A binder for this site has to solve two chemical problems at once. The surface is mostly helical and sets greasy and aromatic side chains close to lysine, arginine and glutamate, so covering the nonpolar parts also means accommodating charges that give up water reluctantly. The target is an HTH cro/C1-type domain-containing protein from Enterobacteriaceae, and the binder is a nanobody. All structures and outcomes here are computational predictions, not experimental measurements.

Target sequence: MTGYELRLWRKGMNWSSDRAAEELGVSLRTWKVYEKSEKVTRVVELATITLSLAAALPYFEHRKTSKERIVNRIQTLTGSAGLRGRQ

Starting nanobody: QVQLQESGGGLVQPGGSLRLSCAASGSNIAFFSMGWYRQAPGKQREQVATIDLFDVTRYADSVKGRFTISRDNAKNTVYLQMNSLKPEDTAVYYCNADPDDDDDDDPGSWGQGTQVTVSS

This is the structural model for those sequences.
């Protein structure tokens, strides 16, 4: 994940840089360094997946999203970071 | 680093249909809010439709019921199905994930777009 992709992700969450820094538990200065980096750390990349899934949960509940669509969404998000199951 | 390619524009008669495509490479668009925007000559660029990373869609009032935004994550592509086209839909259409926002002064980045012309 690049810093540019992190910025696009933050914009997709409809978050300011201040909000994104707060959600990651870092300073605004640190967040802005992440967005300018050629590549973010694995920890930052994994944080975006966790935050995306947490934000998606109310939509799954309200829309009565099918089990299949929920699984596909999780696979898409986790697969993008090369995450594997417990195996 | 996200490379977007708009296509599917053309000349169409009033009442006709077009399907615009936005093929992405270099990044997985499933993580981004994606949008279609348009600019007619002498007018400001306007938001036409958006689809967020939760698949929530929003439309400009002028296109509601006629246009449908969709996303195919397997093909890393966003679509705009345009039905019942009118002369006022004539514009250059842009796909974007990096519109200008209030948090910084960066005006964003825009490609060349695809021309849609609705005329008899």
């Amino acid at each position: 994940m690049t810093g540019y992709e992190l910025r696009l992700w933050r914009k997709g969450m409809n978050w300011s840089s201040d909000r994104a820094a707060e959600e990651l538990g870092v300073s605004l200065r640190t967040w802005k360094v992440y967005e300018k980096s050629e590549k973010v750390t694995r920890v930052v990349e994994l944080a975006t997946i966790t935050l995306s899934l947490a934000a998606a949960l109310p939509y799954f509940e309200h829309r009565k999203t099918s089990k299949e669509r929920i699984v596909n969404r999780i696979q898409t998000l986790t697969g993008s970071a090369g995450l594997r199951g417990r195996q | 680093q996200v490379q977007l390619q708009e296509s599917g524009g053309g000349l169409v008669q009033p009442g006709g249909s077009l399907r615009l495509s936005c093929a992405a490479s270099g990044s997985n668009i499933a993580f981004f809010s994606m949008g279609w925007y348009r600019q007619a000559p002498g007018k400001q660029r306007e938001q036409v439709a958006t689809i967020d990373l939760f698949d929530v869609t929003r439309y400009a009032d002028s296109v509601k019921g006629r246009f449908t935004i969709s996303r195919d994550n397997a093909k890393n592509t966003v679509y705009l199905q345009m039905n019942s086209l009118k002369p006022e839909d004539t514009a250059v259409y842009y796909c974007n994930a990096d519109p200008d926002d209030d948090d910084d002064d960066d005006p964003g980045s825009w490609g060349q777009g695809t021309q849609v012309t609705v005329s008899s």

Residues are numbered sequentially along each chain, not by an antibody scheme. In the starting model, the nanobody's CDR1 lies against target E5, L8, W9 and I49, its CDR2 against target G12, M13 and Y59, and its aspartate-rich CDR3 faces target R7, R10 and K11. Each candidate changes the binder and is compared with the reference, the best design up to that point.

The first candidate combines F31S and F32Y in CDR1 with P99Y and D106K in CDR3, and ranks far lower. In the reference, F31 touches target W9, I49, L77 and S80, F32 lies against target E5 and L8, and D106 pairs with target R7. Losing a ring and reversing a charge could both be costly, but the candidate has no reliable modelled pose, and the blame cannot be divided.

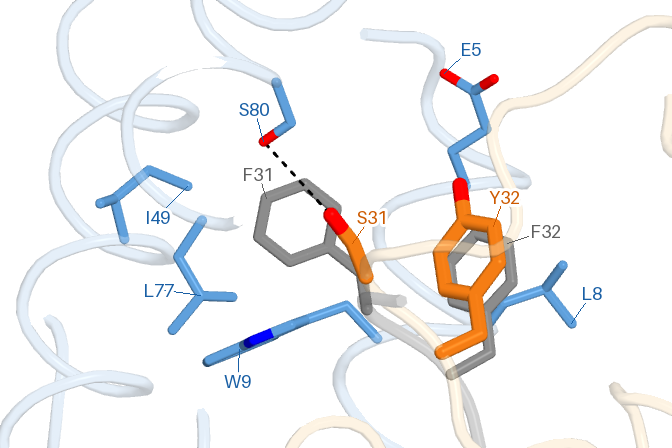
F31S and F32Y near target E5, L8, W9, I49, L77 and S80, with old side chains gray, new ones orange and target residues blue. The close-ups each come from a single predicted structure, whose polar contacts are dashed; the discussion ignores those that don't recur across predictions.

With L53V in CDR2, predicted affinity falls. Valine keeps the backbone hydrogen bond to target R73 but gives up leucine's contacts with target G12 and M13, and binder F31 loses touch with target I49 and L77. The shorter side chain probably cannot fill the same space, despite some new contacts by its neighbours.

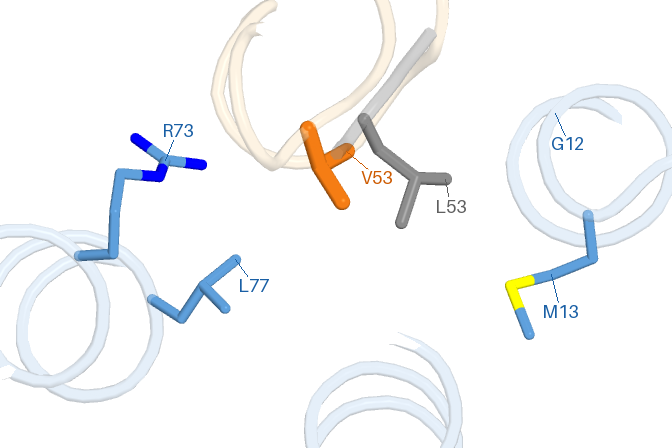
L53V with target G12, M13, R73 and L77.

S27A in CDR1 is predicted to impair binding. Alanine still touches target E5 but has no hydroxyl to hydrogen-bond with it, which suggests that the carboxylate benefits from a polar partner.

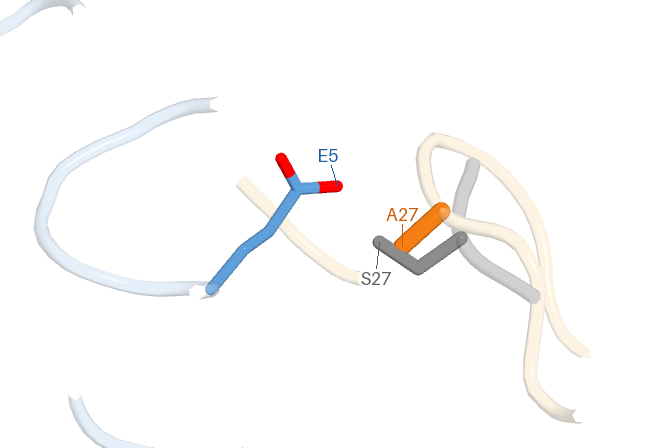
S27A beside target E5.

P99Y, now on its own, ranks lower. Proline's backbone hydrogen bond to target K11 disappears, tyrosine finds no lasting partner, and binder D98 loses its salt bridge to target R7. The large ring seems to disturb CDR3 without adding anything to the interface.

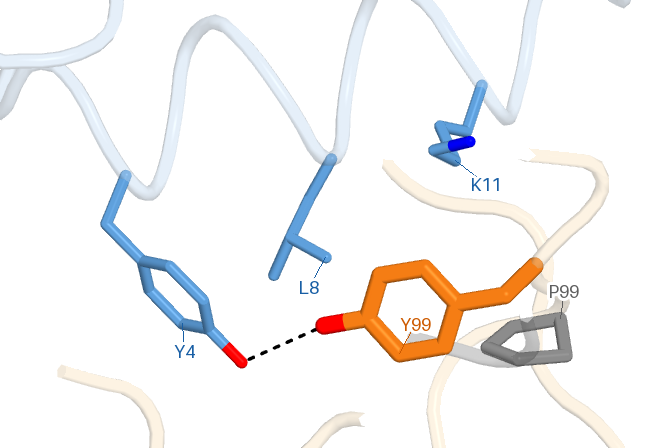
P99Y with target Y4, L8 and K11.

A candidate carrying S27W, F31S, A97V and D98N is expected to be a weaker binder. W27 and V97 both reach target L8, but the hydrogen bond from position 27 to target E5 is gone, and S31 keeps none of the phenylalanine's contacts. N98 hydrogen-bonds to target K11, whereas aspartate formed salt bridges with both R7 and K11. Any of these losses might contribute.

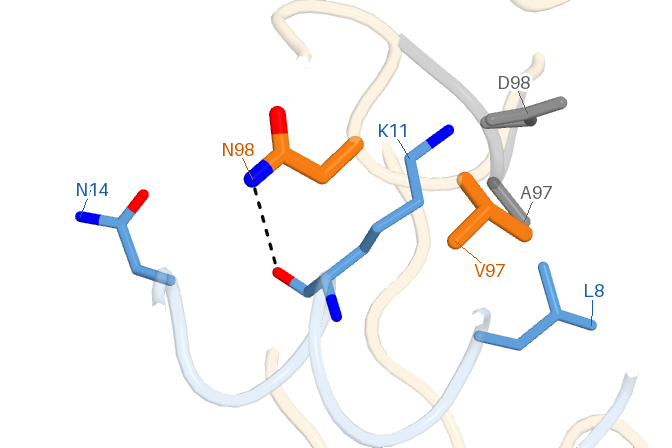
D98N and A97V with target L8, K11 and N14, the old binder superimposed on the new pose.

With L53F, predicted binding is reduced. The ring retains target M13 and the backbone bond to R73 and reaches S52, but leaves G12. A glycine exposes the helix backbone to close approach, and leucine's branched tip may suit that spot better than a flat ring.

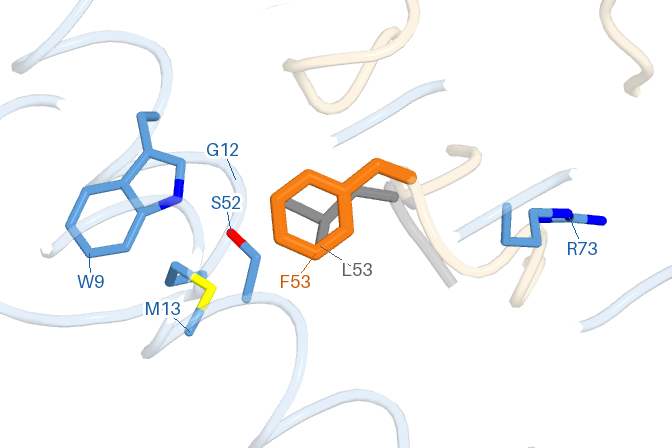
L53F with target W9, G12, M13, S52 and R73.

D55S in CDR2 ranks lower. The aspartate only grazes target R63, while serine gains a hydrogen bond to target R73, so the direct contacts do not explain the result. One possibility is that negative charge near the target's arginines helps even without a close pairing.

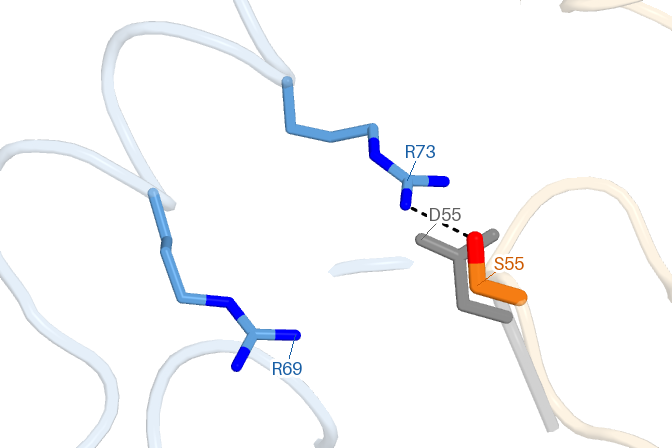
D55S near target R69 and R73.

With D101S in CDR3, predicted affinity rises, and this candidate becomes the reference. The change gives up a salt bridge to target K11, and serine merely brushes target R7. The gains lie elsewhere: binder N28 hydrogen-bonds to the backbone of target T76, the backbone of F54 bonds to target R63, and F31 trades target S80 for M1. Removing a charge from a crowded acidic loop may let the whole nanobody settle differently.

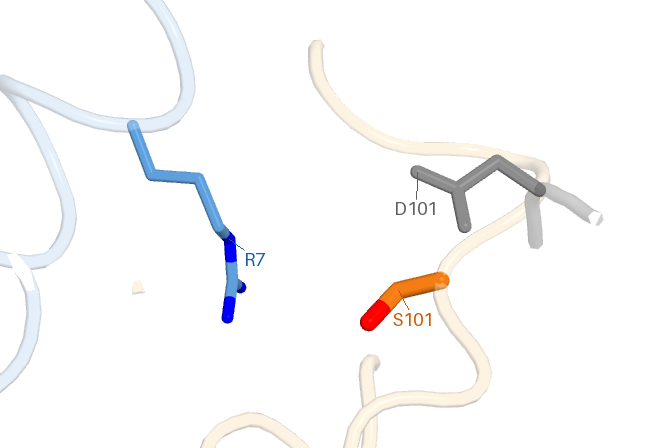
D101S near target R7, the old binder superimposed on the new pose.

F31L is predicted to weaken binding. In the new reference, phenylalanine spans target M1, W9, T48, I49 and L77, of which leucine keeps only W9 and I49. The bond from binder N28 to target T76 also goes. Nonpolar character alone appears insufficient for a patch this broad.

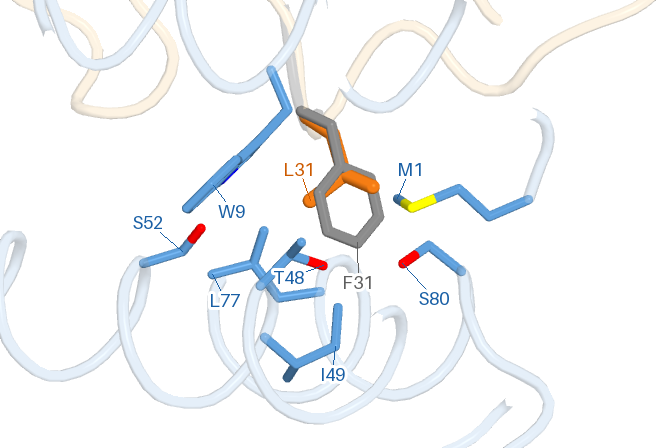
F31L with target M1, W9, T48, I49, S52, L77 and S80.

D55E, P99G, D100N and D103L together rank higher, and all are carried forward in the reference. D55 has by now paired with target R73, and the longer glutamate reaches both R69 and R73. Position 99 has no persistent contact before or after. N100 hydrogen-bonds to target N14 and the backbone of K11, where aspartate had no regular partner. L103 exchanges a salt bridge to target R7 for contact with K11 and N14. Better reach in CDR2 and a less acidic CDR3 are both plausible causes, but no change is isolated.

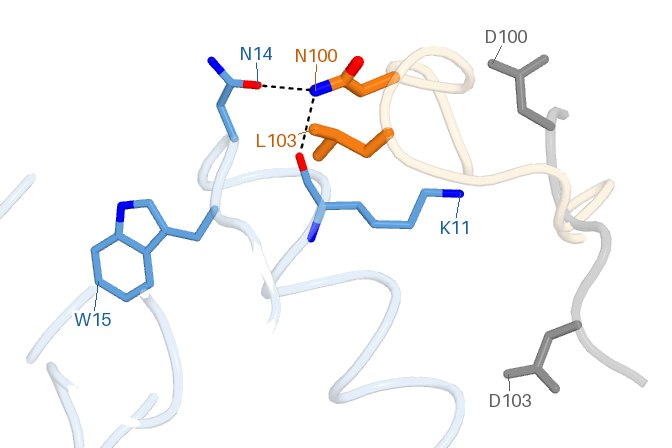
D103L and D100N with target K11, N14 and W15, the old binder superimposed on the new pose.

When A30I is introduced in CDR1, predicted affinity falls sharply. Alanine rests against target T76, and isoleucine extends this to R73 and L77. However, binder N28 loses its hydrogen bonds to target T76 and S80. The added bulk probably pushes the loop off the helix, at a cost that the extra contact does not repay.

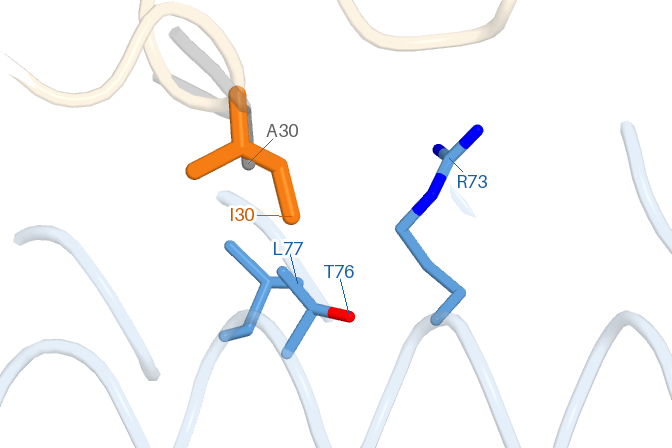
A30I with target R73, T76 and L77.

L53M ranks far lower. Methionine keeps the backbone bond to target R73 but shifts from G12 and M13 to S52, and several CDR1 contacts loosen. Like valine and phenylalanine, it fails to touch G12, which points to a requirement for leucine's particular shape.

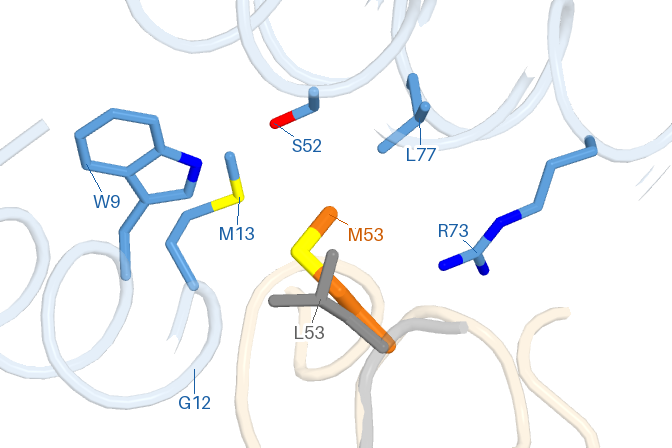
L53M with target W9, G12, M13, S52, R73 and L77.

D106T in CDR3 leaves predicted binding essentially unchanged, and the reference stays. Threonine replaces the salt bridge to target R7 with a hydrogen bond and adds a backbone bond to target K11. A neutral polar group can apparently do about as much here as a charge.

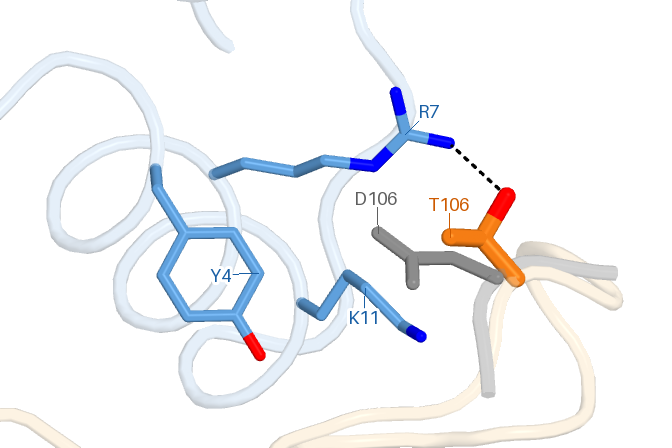
D106T with target Y4, R7 and K11.

S109T, further along CDR3, ranks about level with the reference and is not retained. Both residues hydrogen-bond to target Y4 through side chain and backbone, so the added methyl group seems to make little difference.

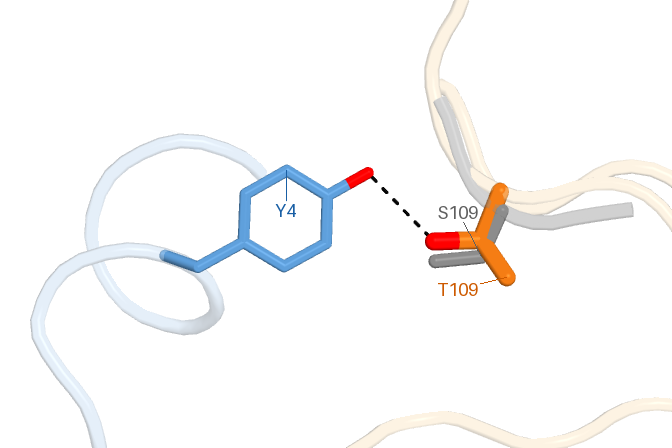
S109T beside target Y4.

F31Y is expected to be a much weaker binder. Tyrosine touches target M1 and S80 but no longer W9, T48, I49 or L77, and binder N28 loses its hold on target T76 and S80. A hydroxyl needs room and a hydrogen-bond partner, and this largely nonpolar patch may offer neither, forcing the ring aside.

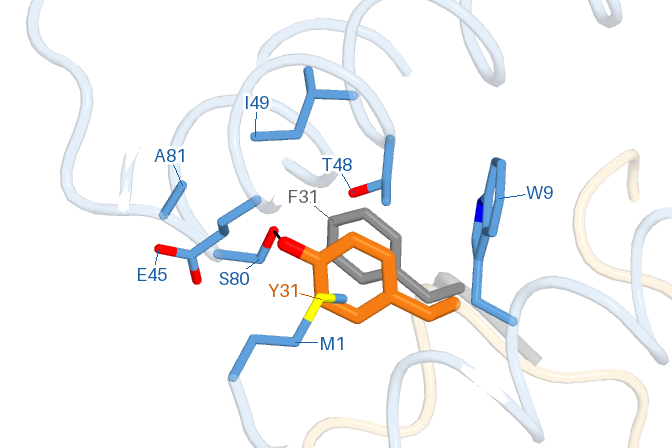
F31Y with target M1, W9, E45, T48, I49, S80 and A81.

The combination of F32Y, L53W, F54L and N100R ranks far lower, with no trustworthy pose to inspect. It enlarges the leucine beside target G12, removes the ring that covers target M13, A55, A56 and Y59, and puts a positive charge where N100 bonds near target K11. Each is a conceivable liability, as is the hydroxyl added at position 32, but their effects cannot be separated.

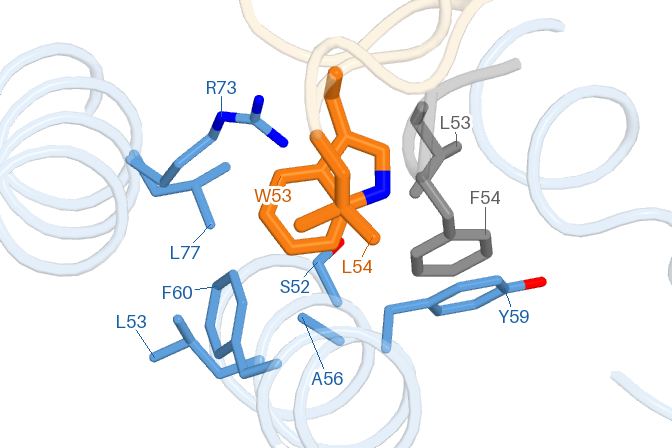
The binder's F54L and L53W with target S52, L53, A56, Y59, F60, R73 and L77.

A97T, at the base of CDR3, is predicted to impair binding. Alanine makes only glancing contact with target L8, and threonine does little more with Y4 and L8. Further along the loop, N100 loses its bond to target N14 and D104 its salt bridge to target K11, so the effect may be transmitted through the loop's shape.

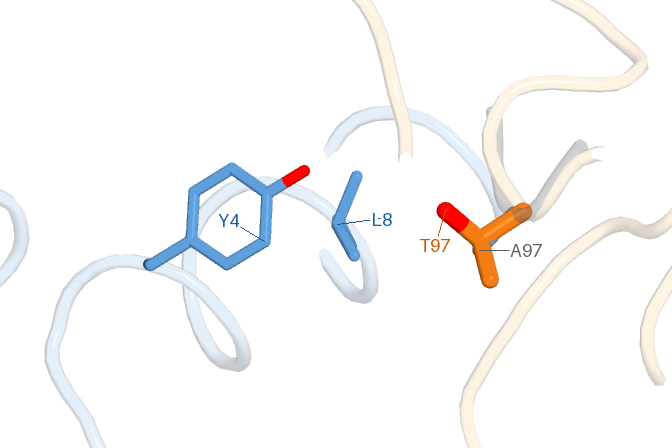
A97T near target Y4 and L8.

With D104P, predicted binding is improved, and the change joins the reference. Aspartate forms salt bridges with target R7, R10 and K11, whereas proline has no sustained target contact. Binder D106 gains a hydrogen bond to target Y4 but loses its pairing with R7, and N100 lets go of target N14. These contacts do not account for the gain. Proline may restrain the loop, or fewer neighbouring acids may reduce repulsion within it.

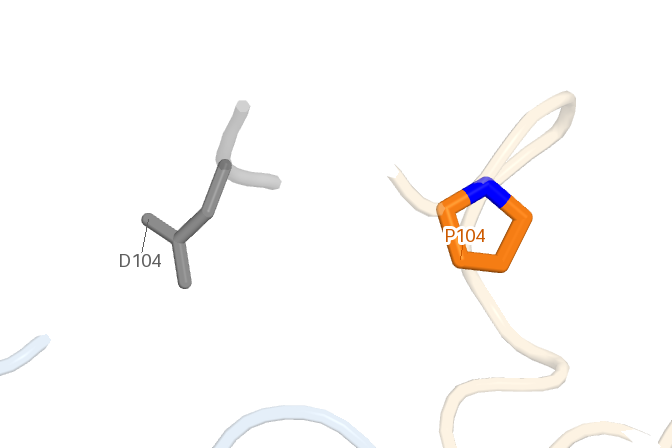
D104P, with the old binder superimposed on the new pose and no target residue near enough to draw.

With F32N, V56I, N100F and S109G, predicted affinity drops steeply, and the pose is too uncertain to interpret. In the reference, F32 covers target E5 and L8, V56 meets target Y59, N100 bonds to the backbone of target K11, and S109 hardly reaches target Y4. Losing the ring at 32 or the amide at 100 could matter, though neither is tested alone.

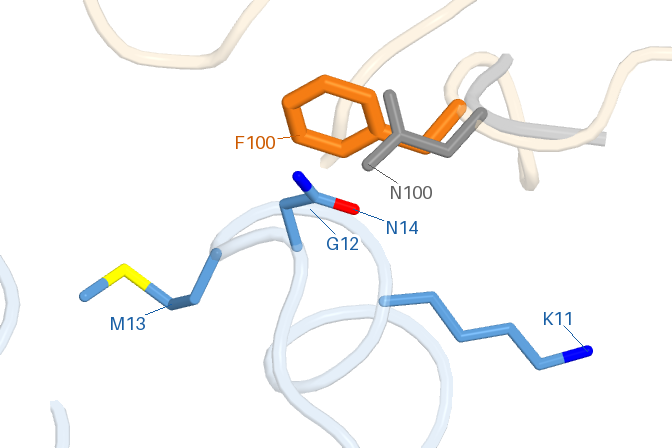
N100F with target K11, G12, M13 and N14.

The best design overall carries D55E, P99G, D100N, D101S, D103L and D104P. It ranks far higher than the starting nanobody, and its interface is predicted with confidence.

Best design: QVQLQESGGGLVQPGGSLRLSCAASGSNIAFFSMGWYRQAPGKQREQVATIDLFEVTRYADSVKGRFTISRDNAKNTVYLQMNSLKPEDTAVYYCNADGNSDLPDDPGSWGQGTQVTVSS

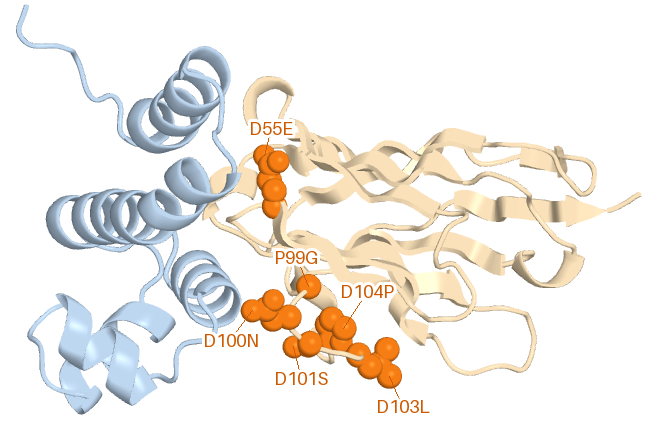
The whole final complex, with the target pale blue, the binder pale orange and side chains that differ from the start as orange spheres.

The predictions favor a closely fitted nonpolar centre in CDR1 and CDR2. Binder position 31 does best with phenylalanine across target M1, W9, T48, I49 and L77, position 53 with leucine against target G12, and position 30 with a small alanine beside target T76. F32 over target E5 and L8, and F54 and V56 against target Y59, complete this surface, although none is varied alone. Around it, the models favor a hydroxyl at 27 for target E5, an undisturbed N28 bonding to the backbone of target T76, and an acid at 55 facing target R69 and R73.

In CDR3, the preferred design keeps D98 paired with target K11, N100 bonded to that lysine's backbone and D106 bonded to target Y4, but does better with serine at 101 and proline at 104 than with aspartate. The changes to avoid, by these predictions, are extra bulk at 30, 97 or 99, a hydroxyl on the ring at 31, and reshaping the side chain at 53. Nor do the models reward filling CDR3 with acids simply because the target surface opposite is basic.